# Nanobody design against a Ruoffia thioredoxin

The target is thiol reductase thioredoxin from Ruoffia: MTAEENVFLEIVQDFTELSPTEADELLSNEEGTIVFIGRPTCPYCRKFAPKLHKVSTEHKVQVNFVNSEHPDYTDELKDFREKYGVPTVPGILYADGNDVKVRCDSSMTEEEIASFVEAS

The starting nanobody, numbered sequentially along its chain: QVQLQESGGGLVQSGGSLRLSCAASRNISDLLSVGWYRQAPGNQRELVASIFKSDRIHYVDSVKGRFTISRDIAENTVYLQMNSLNPEDTAVYYCKGLLYEDGIVDVYWGKGTQVTVSS

A model of the two together, with the target as the first chain:
């Protein structure tokens, strides 16, 4: 595991790691849910995660994390990504009441992330 | 704020059965989910089964048809009935609870219970 991958893992330790099924249940039933899906081996995920972490700590919002390369969840990840329309990682998902919004864009700024999760 | 205590592990012959219990210190109807995970030496902890407040139940493929998760609100306990056990089911089994309150998900783990399936 590379130093860059370890930095990613340290960042996501501050998030709440969920299985894809746990994340699906939360997104489907609880308004305000934020889910980040990504993996340490993805350079774009490594670019995105620190920005999301900063938004999380500055705005005091909880982020839930789904590991997109978890070996025990292959089918569950496929089902999750198909249900919510997550073609690439990093992905951020937000339940705003009746809809789950998805954005797969590692170039989002901290301000764009905060706006997306309604934290600003 | 939630304590989870597993019990029911032990040594069993291949083809046998065990029933695991996860007793909670808080009313389990308040939990978003209760799940069973397992970890064999040298492996990552993996999901086995979950039961959700919505009554949704999920099993991973390797245990479907052999394991049954259930809950008893009156006893404040979630059960995992494990049938047709094989040596690959040998692991420490952990209970995981999710509590959702006021926009916050809190994760609680039990200490684990050993299941050993001999050939």
């Amino acid at each position: 595991m590379t130093a860059e991958e370890n930095v990613f893992l340290e960042i996501v330790q501050d998030f709440t790691e969920l299985s894809p099924t746990e994340a699906d249940e939360l997104l489907s039933n609880e308004e305000g849910t934020i889910v980040f899906i990504g993996r340490p081996t993805c350079p774009y995920c490594r670019k995105f995660a620190p920005k999301l972490h900063k938004v999380s700590t500055e705005h005091k919002v909880q982020v839930n994390f789904v590991n997109s390369e978890h070996p025990d969840y292959t089918d569950e990840l496929k089902d999750f990504r198909e249900k919510y329309g997550v073609p690439t990682v990093p992905g951020i998902l937000y339940a705003d009441g009746n809809d789950v919004k998805v954005r797969c864009d590692s170039s989002m700024t901290e301000e764009e992330i905060a706006s997306f999760v309604e934290a600003s | 704020q939630v304590q989870l205590q597993e019990s029911g592990g032990g040594l069993v012959q291949s083809g046998g059965s065990l029933r695991l219990s996860c007793a909670a210190s808080r009313n389990i109807s308040d939990l978003l989910s209760v799940g069973w995970y397992r970890q064999a030496p040298g492996n990552q902890r993996e999901l086995v089964a979950s039961i959700f407040k919505s009554d949704r139940i999920h099993y991973v493929d390797s245990v479907k048809g052999r394991f049954t998760i259930s809950r008893d609100i009156a006893e404040n306990t979630v059960y995992l009935q494990m049938n047709s056990l094989n040596p690959e089911d040998t692991a420490v089994y952990y209970c995981k609870g999710l509590l959702y309150e006021d926009g916050i998900v809190d994760v609680y783990w039990g200490k684990g219970t050993q299941v050993t399936v001999s050939s």

All structures here are computed, and each mutation's effect is inferred from a model's assessment of the interface rather than measured.

## CDR2 and the target helix

F52W, in the nanobody's CDR2, ranks far lower than the starting design. The original phenylalanine rests against T21, E22 and E25 on a target helix, whereas with tryptophan the model cannot settle on a reliable complex. The larger indole probably does not fit the space available, and F52 stays.

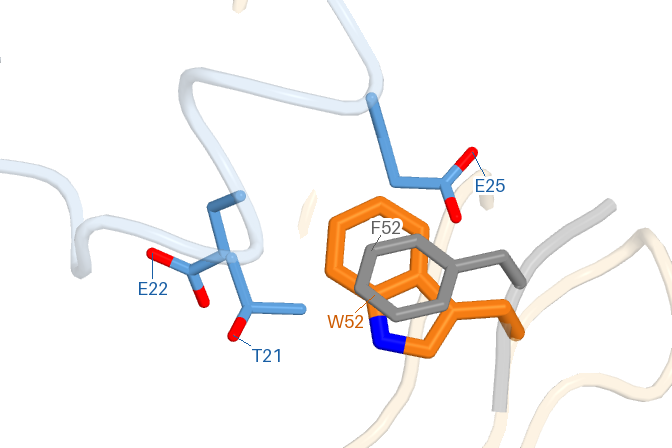
F52W beside target T21, E22 and E25, with the old side chain gray, the new one orange and target residues blue. These views use one predicted model apiece and draw its polar contacts as dashes; some don't hold up in repeat predictions, and the text doesn't count them.

S54F, further along the same loop, is predicted to impair binding severely. Serine hydrogen-bonds to target E25, and the mutant has no dependable binding arrangement. A phenyl ring cannot donate that bond and would put a bulky nonpolar group beside a carboxylate, either of which could account for the loss.

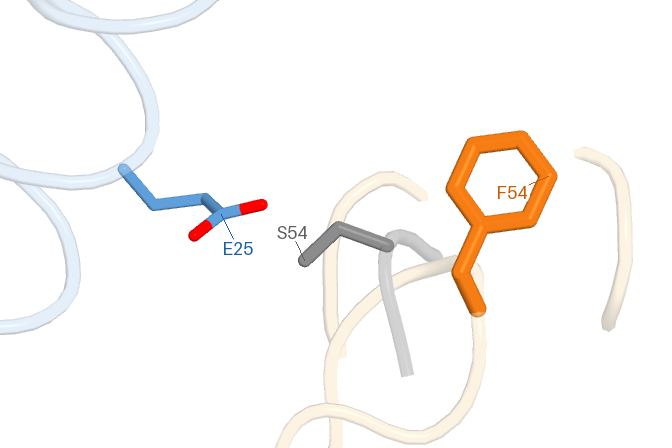
S54F laid onto the earlier design's pose, with target E25.

## CDR3 and the target's L26 to E31 stretch

Y100R, in CDR3, ranks higher than the starting design and becomes the incumbent. Tyrosine lay against target L26 and E30. Arginine gives up L26 but stays against E30, forms a salt bridge with it and hydrogen-bonds to the backbone of target E31. A long, positively charged donor seems a better match for this acidic loop than an aromatic ring.

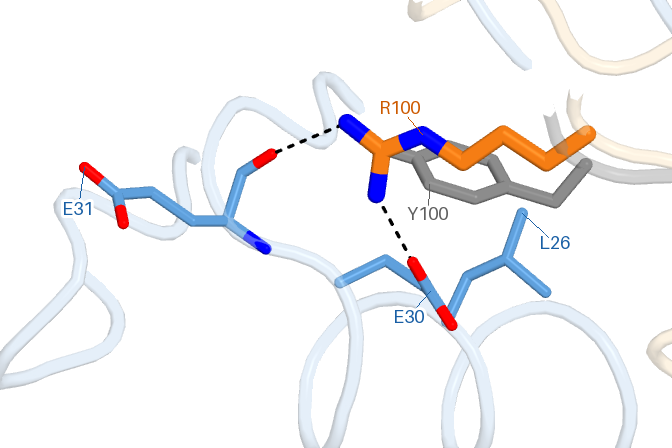
Y100R with target L26, E30 and E31.

V105I, also in CDR3, is predicted to be beneficial and is carried forward with R100. Like valine, isoleucine touches target L26 and makes a backbone hydrogen bond to target Q62. Elsewhere, the nanobody's L32 picks up a contact with target E30. Since position 105 keeps the same partners, the gain may come from the extra carbon fitting more snugly against the leucine.

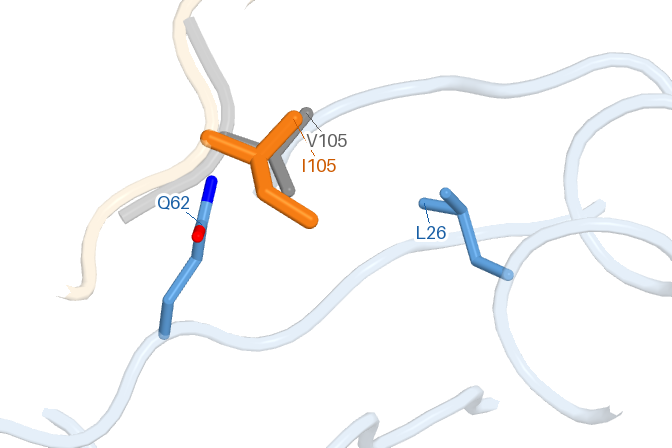
V105I with target L26 and Q62.

## Around target T21 and E22

F52N ranks far below the incumbent. Phenylalanine's contacts with target T21, E22 and E25 give way to a complex the model cannot place with confidence. Asparagine is smaller and polar, so it presumably cannot cover the carbon-rich parts of those side chains. Taken with F52W, this suggests that both size and shape matter here.

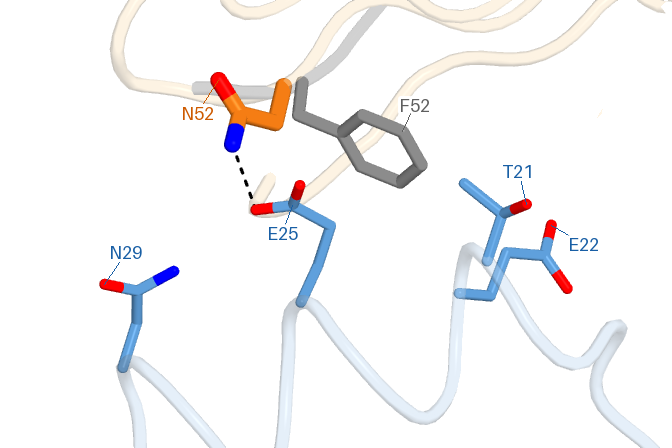
F52N with target T21, E22, E25 and N29.

For L98W in CDR3, the prediction is strongly deleterious. Leucine sits against target L18 and E22, and no trustworthy pose emerges once tryptophan replaces it. Both side chains are hydrophobic, so crowding is the likelier explanation.

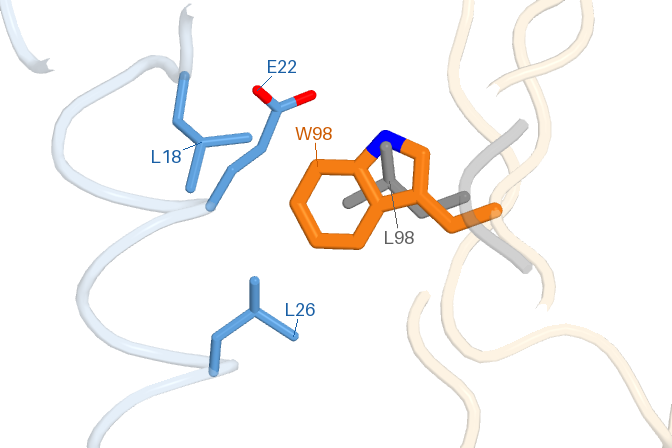
L98W with target L18, E22 and L26.

H58Y, in CDR2, ranks lower than the incumbent. Histidine lies against target T21 and E76 and hydrogen-bonds to E76, and tyrosine does all of the same. The contacts therefore do not explain the drop, though the longer side chain may make the bond with less favorable geometry.

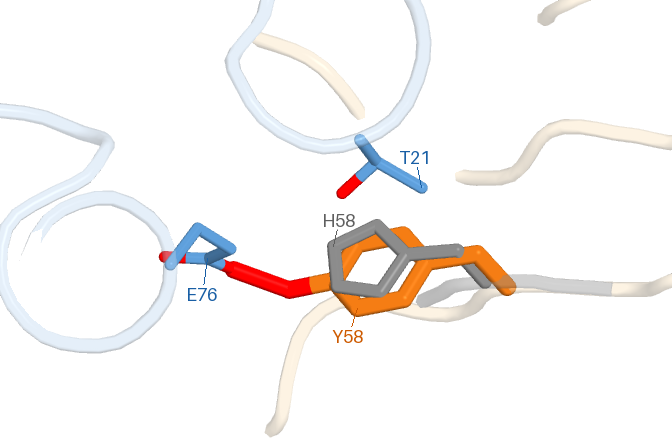
H58Y with target T21 and E76.

K96Y, at the base of CDR3, is predicted to impair binding greatly. Lysine forms a salt bridge with target E22, while the tyrosine mutant has no well-defined docking. The nanobody's Y37, L98 and F52 also surround E22, and a carboxylate enclosed like this plausibly needs a positive partner. The incumbent remains the design carrying Y100R and V105I.

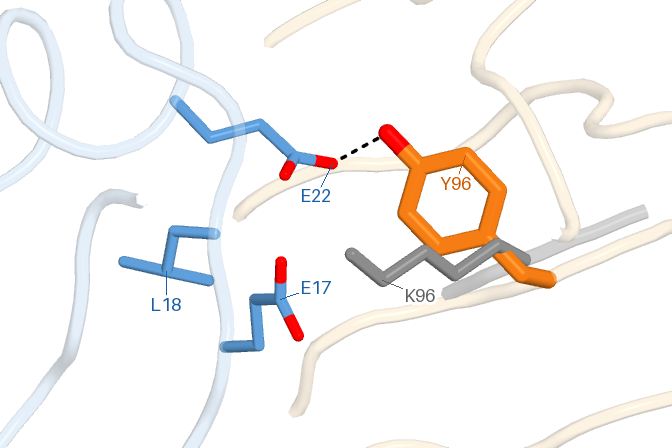
K96Y with target E17, L18 and E22.

## The CDR2 face, from target D24 to E76

With S54G, the design ranks much lower. Removing the side chain removes the hydrogen bond to target E25, and glycine makes no lasting contact of its own. The nanobody also shifts on the target, and its R56 loses the salt bridge to target D24. Added bulk cannot be the problem here, so the lost polar contact or a more flexible loop is the likely cause.

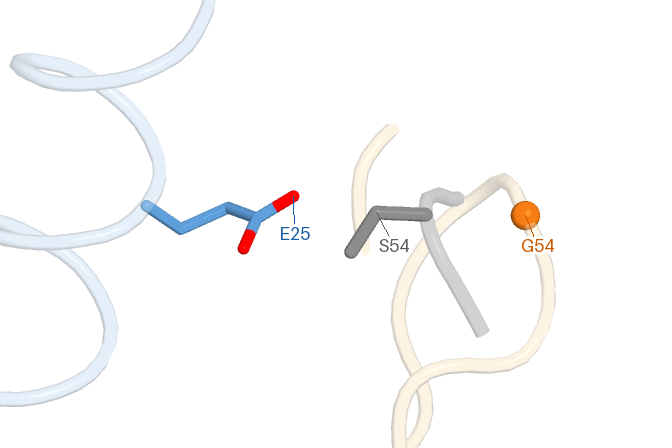
S54G with target E25.

S54I is likewise predicted to be strongly deleterious. In place of serine's hydrogen bond, isoleucine only grazes target E25 and N29. The nanobody's I105 gains a contact with target Q62, which evidently does not compensate. Phenylalanine, glycine and isoleucine differ widely in size, but none has a side chain that can hydrogen-bond.

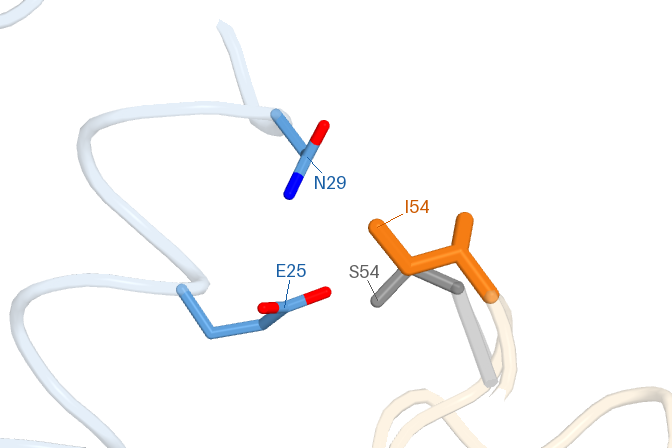
S54I with target E25 and N29.

The CDR2 double mutant F52L/Y59Q ranks below the incumbent. Leucine keeps phenylalanine's contacts with target T21, E22 and E25, while glutamine loses the faint touch that Y59 made on target E76.

The nanobody also repositions. Its L32 trades target E30 for E25, and its S33 comes against target E22 and hydrogen-bonds to it, while its Y37 loses the bond to E22. Its E46 is no longer close to the like-charged target D72. Leucine appears less disruptive at 52 than tryptophan or asparagine, but the loss cannot be assigned to either mutation alone.

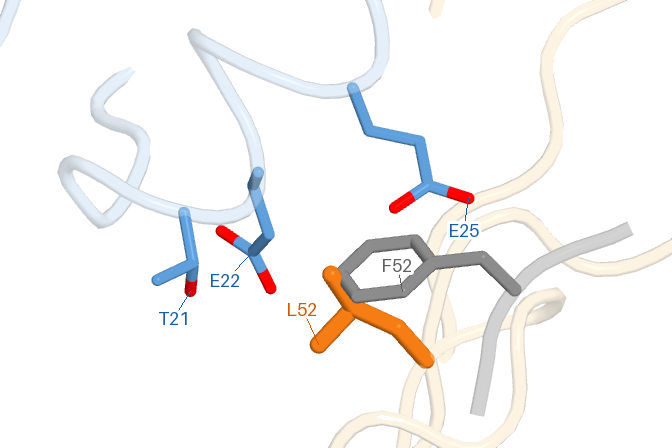
F52L, from the F52L/Y59Q mutant, with target T21, E22 and E25.

R56Y, again in CDR2, is predicted to weaken binding sharply. Arginine forms salt bridges with target D24 and E25, whereas tyrosine merely leans against E25. The ring retains some contact, but it has no charge to offer these neighboring carboxylates, which probably explains the size of the drop.

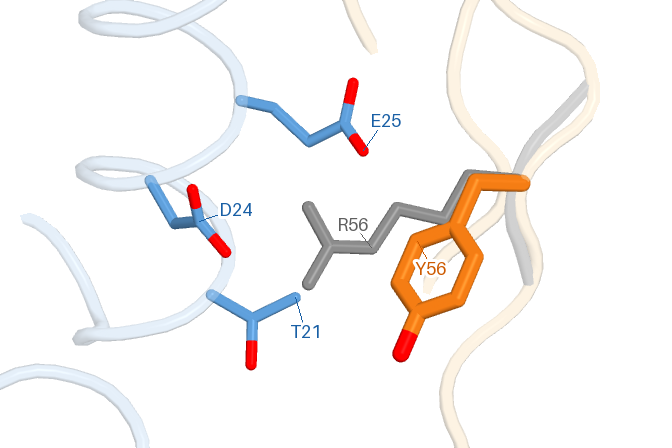
R56Y with target T21, D24 and E25.

Combining R56Y with the CDR3 mutation R100H also ranks far below the incumbent. This mutant replaces the arginine paired with target D24 and E25 and the one paired with target E30, and its placement becomes uncertain. Histidine is shorter than arginine and mostly uncharged at neutral pH. However, R56Y is already very costly alone, so this says little about R100H itself.

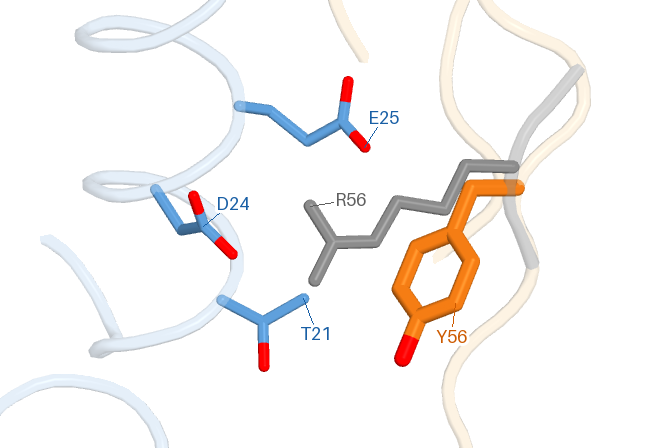
R56Y, from the R56Y/R100H mutant, with target T21, D24 and E25.

H58F comes out far lower in the ranking. Phenylalanine still lies against target T21 and E76, but histidine's hydrogen bond to E76 is gone. Tyrosine, which differs from phenylalanine only by a hydroxyl, kept that bond and fell less far. The comparison suggests that the bond matters and that histidine is the best fit of the three rings.

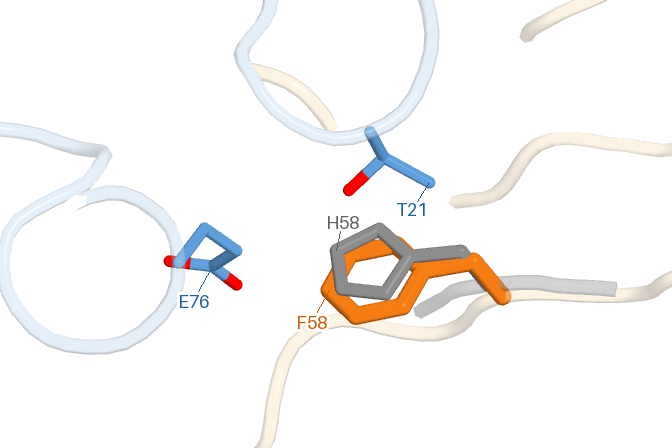
H58F with target T21 and E76.

R56P is predicted to be highly deleterious. Proline cannot reproduce arginine's salt bridges to target D24 and E25, and the model finds no convincing complex. Besides removing the charge, it constrains the backbone and may distort CDR2.

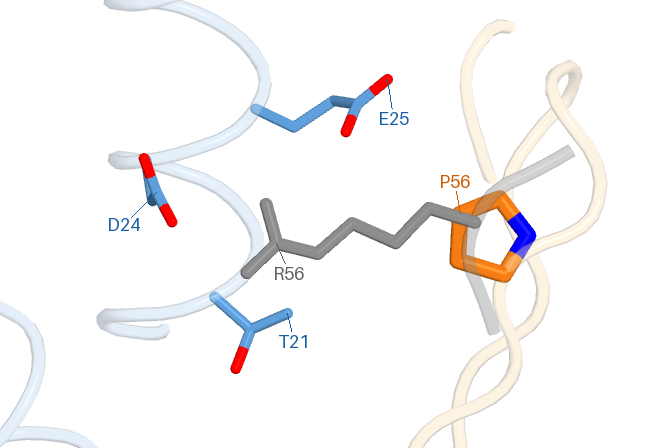
R56P with target T21, D24 and E25.

The double mutant R56N/Y59N is predicted to impair binding. At 56, asparagine replaces the salt bridges with a hydrogen bond to target E25. At 59, asparagine loses tyrosine's marginal contact with target E76. The drop is smaller than with R56Y or R56P, perhaps because a neutral donor partly stands in for arginine, although Y59N prevents a clean comparison. None of these CDR2 mutations is carried forward.

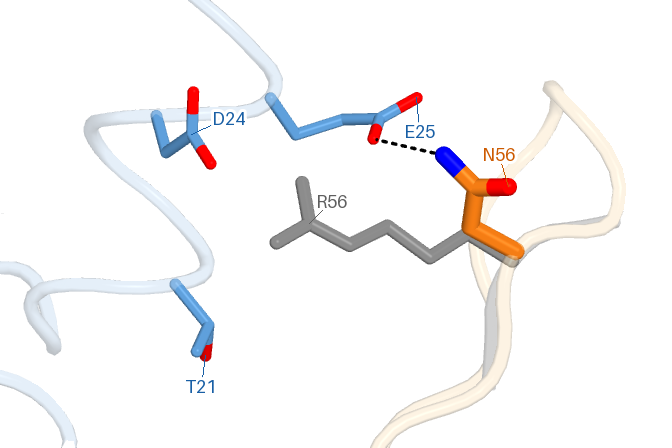
R56N, from the R56N/Y59N mutant, with target T21, D24 and E25.

## The loops around target E25 to E31

L32F in CDR1, together with G103R in CDR3, ranks higher and becomes the incumbent. In the preceding design L32 rests on target E30, while phenylalanine spans target E25, L26 and E30. G103 had no persistent contact, but arginine lies along target E31 and forms a salt bridge with it. The nanobody's I104 also comes against target Q62. Broader packing and a new charge pair are both plausible contributors, and neither mutation is tested alone.

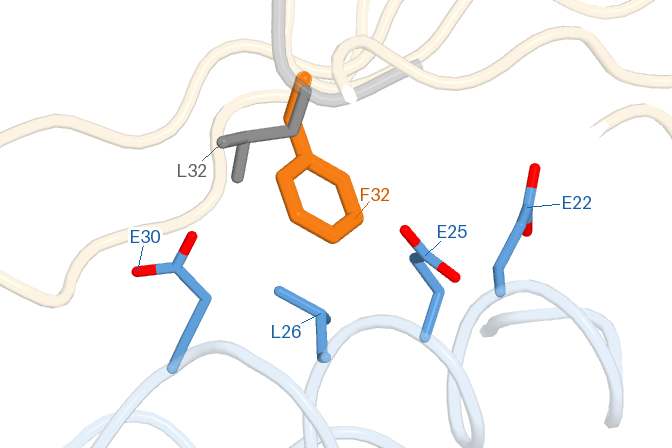
L32F, from the L32F/G103R mutant, with target E22, E25, L26 and E30.

S54K, in CDR2, is predicted to be neutral, so the incumbent keeps its serine. Lysine gives up the hydrogen bond to target E25 and instead rests against target N29 and hydrogen-bonds to it, while the nanobody's R56 gains packing against E25. Position 54 can therefore accept a long side chain, and the particular bond to E25 is replaceable. Serine and lysine both make a polar contact that the other residues tried cannot, though lysine is tested in a different background.

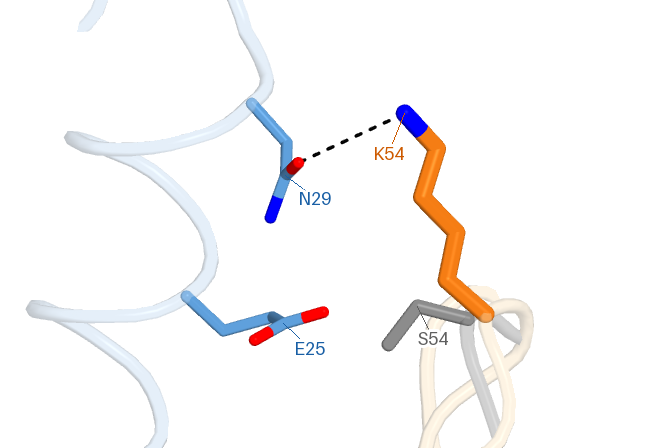
S54K with target E25 and N29.

## The whole complex

The best design carries L32F, Y100R, G103R and V105I. It ranks far higher than the start, and its interface is predicted with confidence.

Its sequence is: QVQLQESGGGLVQSGGSLRLSCAASRNISDLFSVGWYRQAPGNQRELVASIFKSDRIHYVDSVKGRFTISRDIAENTVYLQMNSLNPEDTAVYYCKGLLREDRIIDVYWGKGTQVTVSS

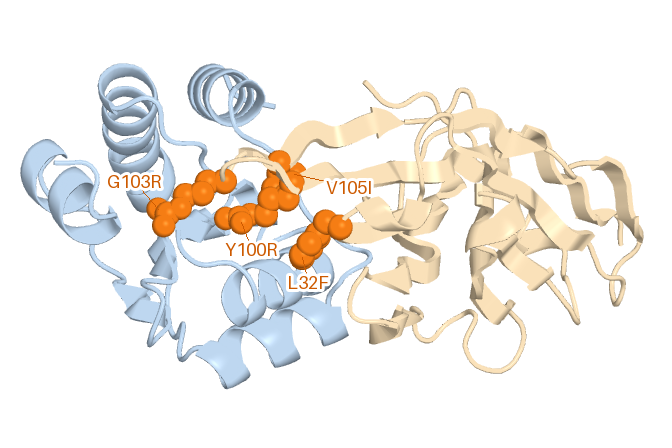
The final complex, with the target pale blue, the nanobody pale orange and the side chains that differ from the start shown as orange spheres.

## What this target wants from a binder

The predictions favor positive charge placed against this acidic surface. Nanobody K96 pairs with target E22 and R56 with target D24 and E25, and every mutant that replaces either ranks lower. Arginine at 100 is favored beside target E30. Arginine at 103 reaches target E31, though its benefit is seen only together with F32.

Between the charges, the predictions favor closely fitted nonpolar side chains in the nanobody: phenylalanine at 52 against the target helix, leucine at 98 against target L18 and E22, and isoleucine at 105 against target L26, which F32 also covers. CDR2 needs hydrogen bonding as well, with histidine preferred at 58 for target E76, and serine or lysine at 54 for target E25 or N29.

The changes to avoid, by these predictions, are tryptophan at 52 or 98, asparagine at 52, glycine or a nonpolar side chain at 54, phenylalanine or tyrosine at 58, and loss of the positive charge at 56 or 96. The nanobody's framework residues E46 and D61 still sit near the like-charged target D72 and D75, and whether changing them would help remains untested.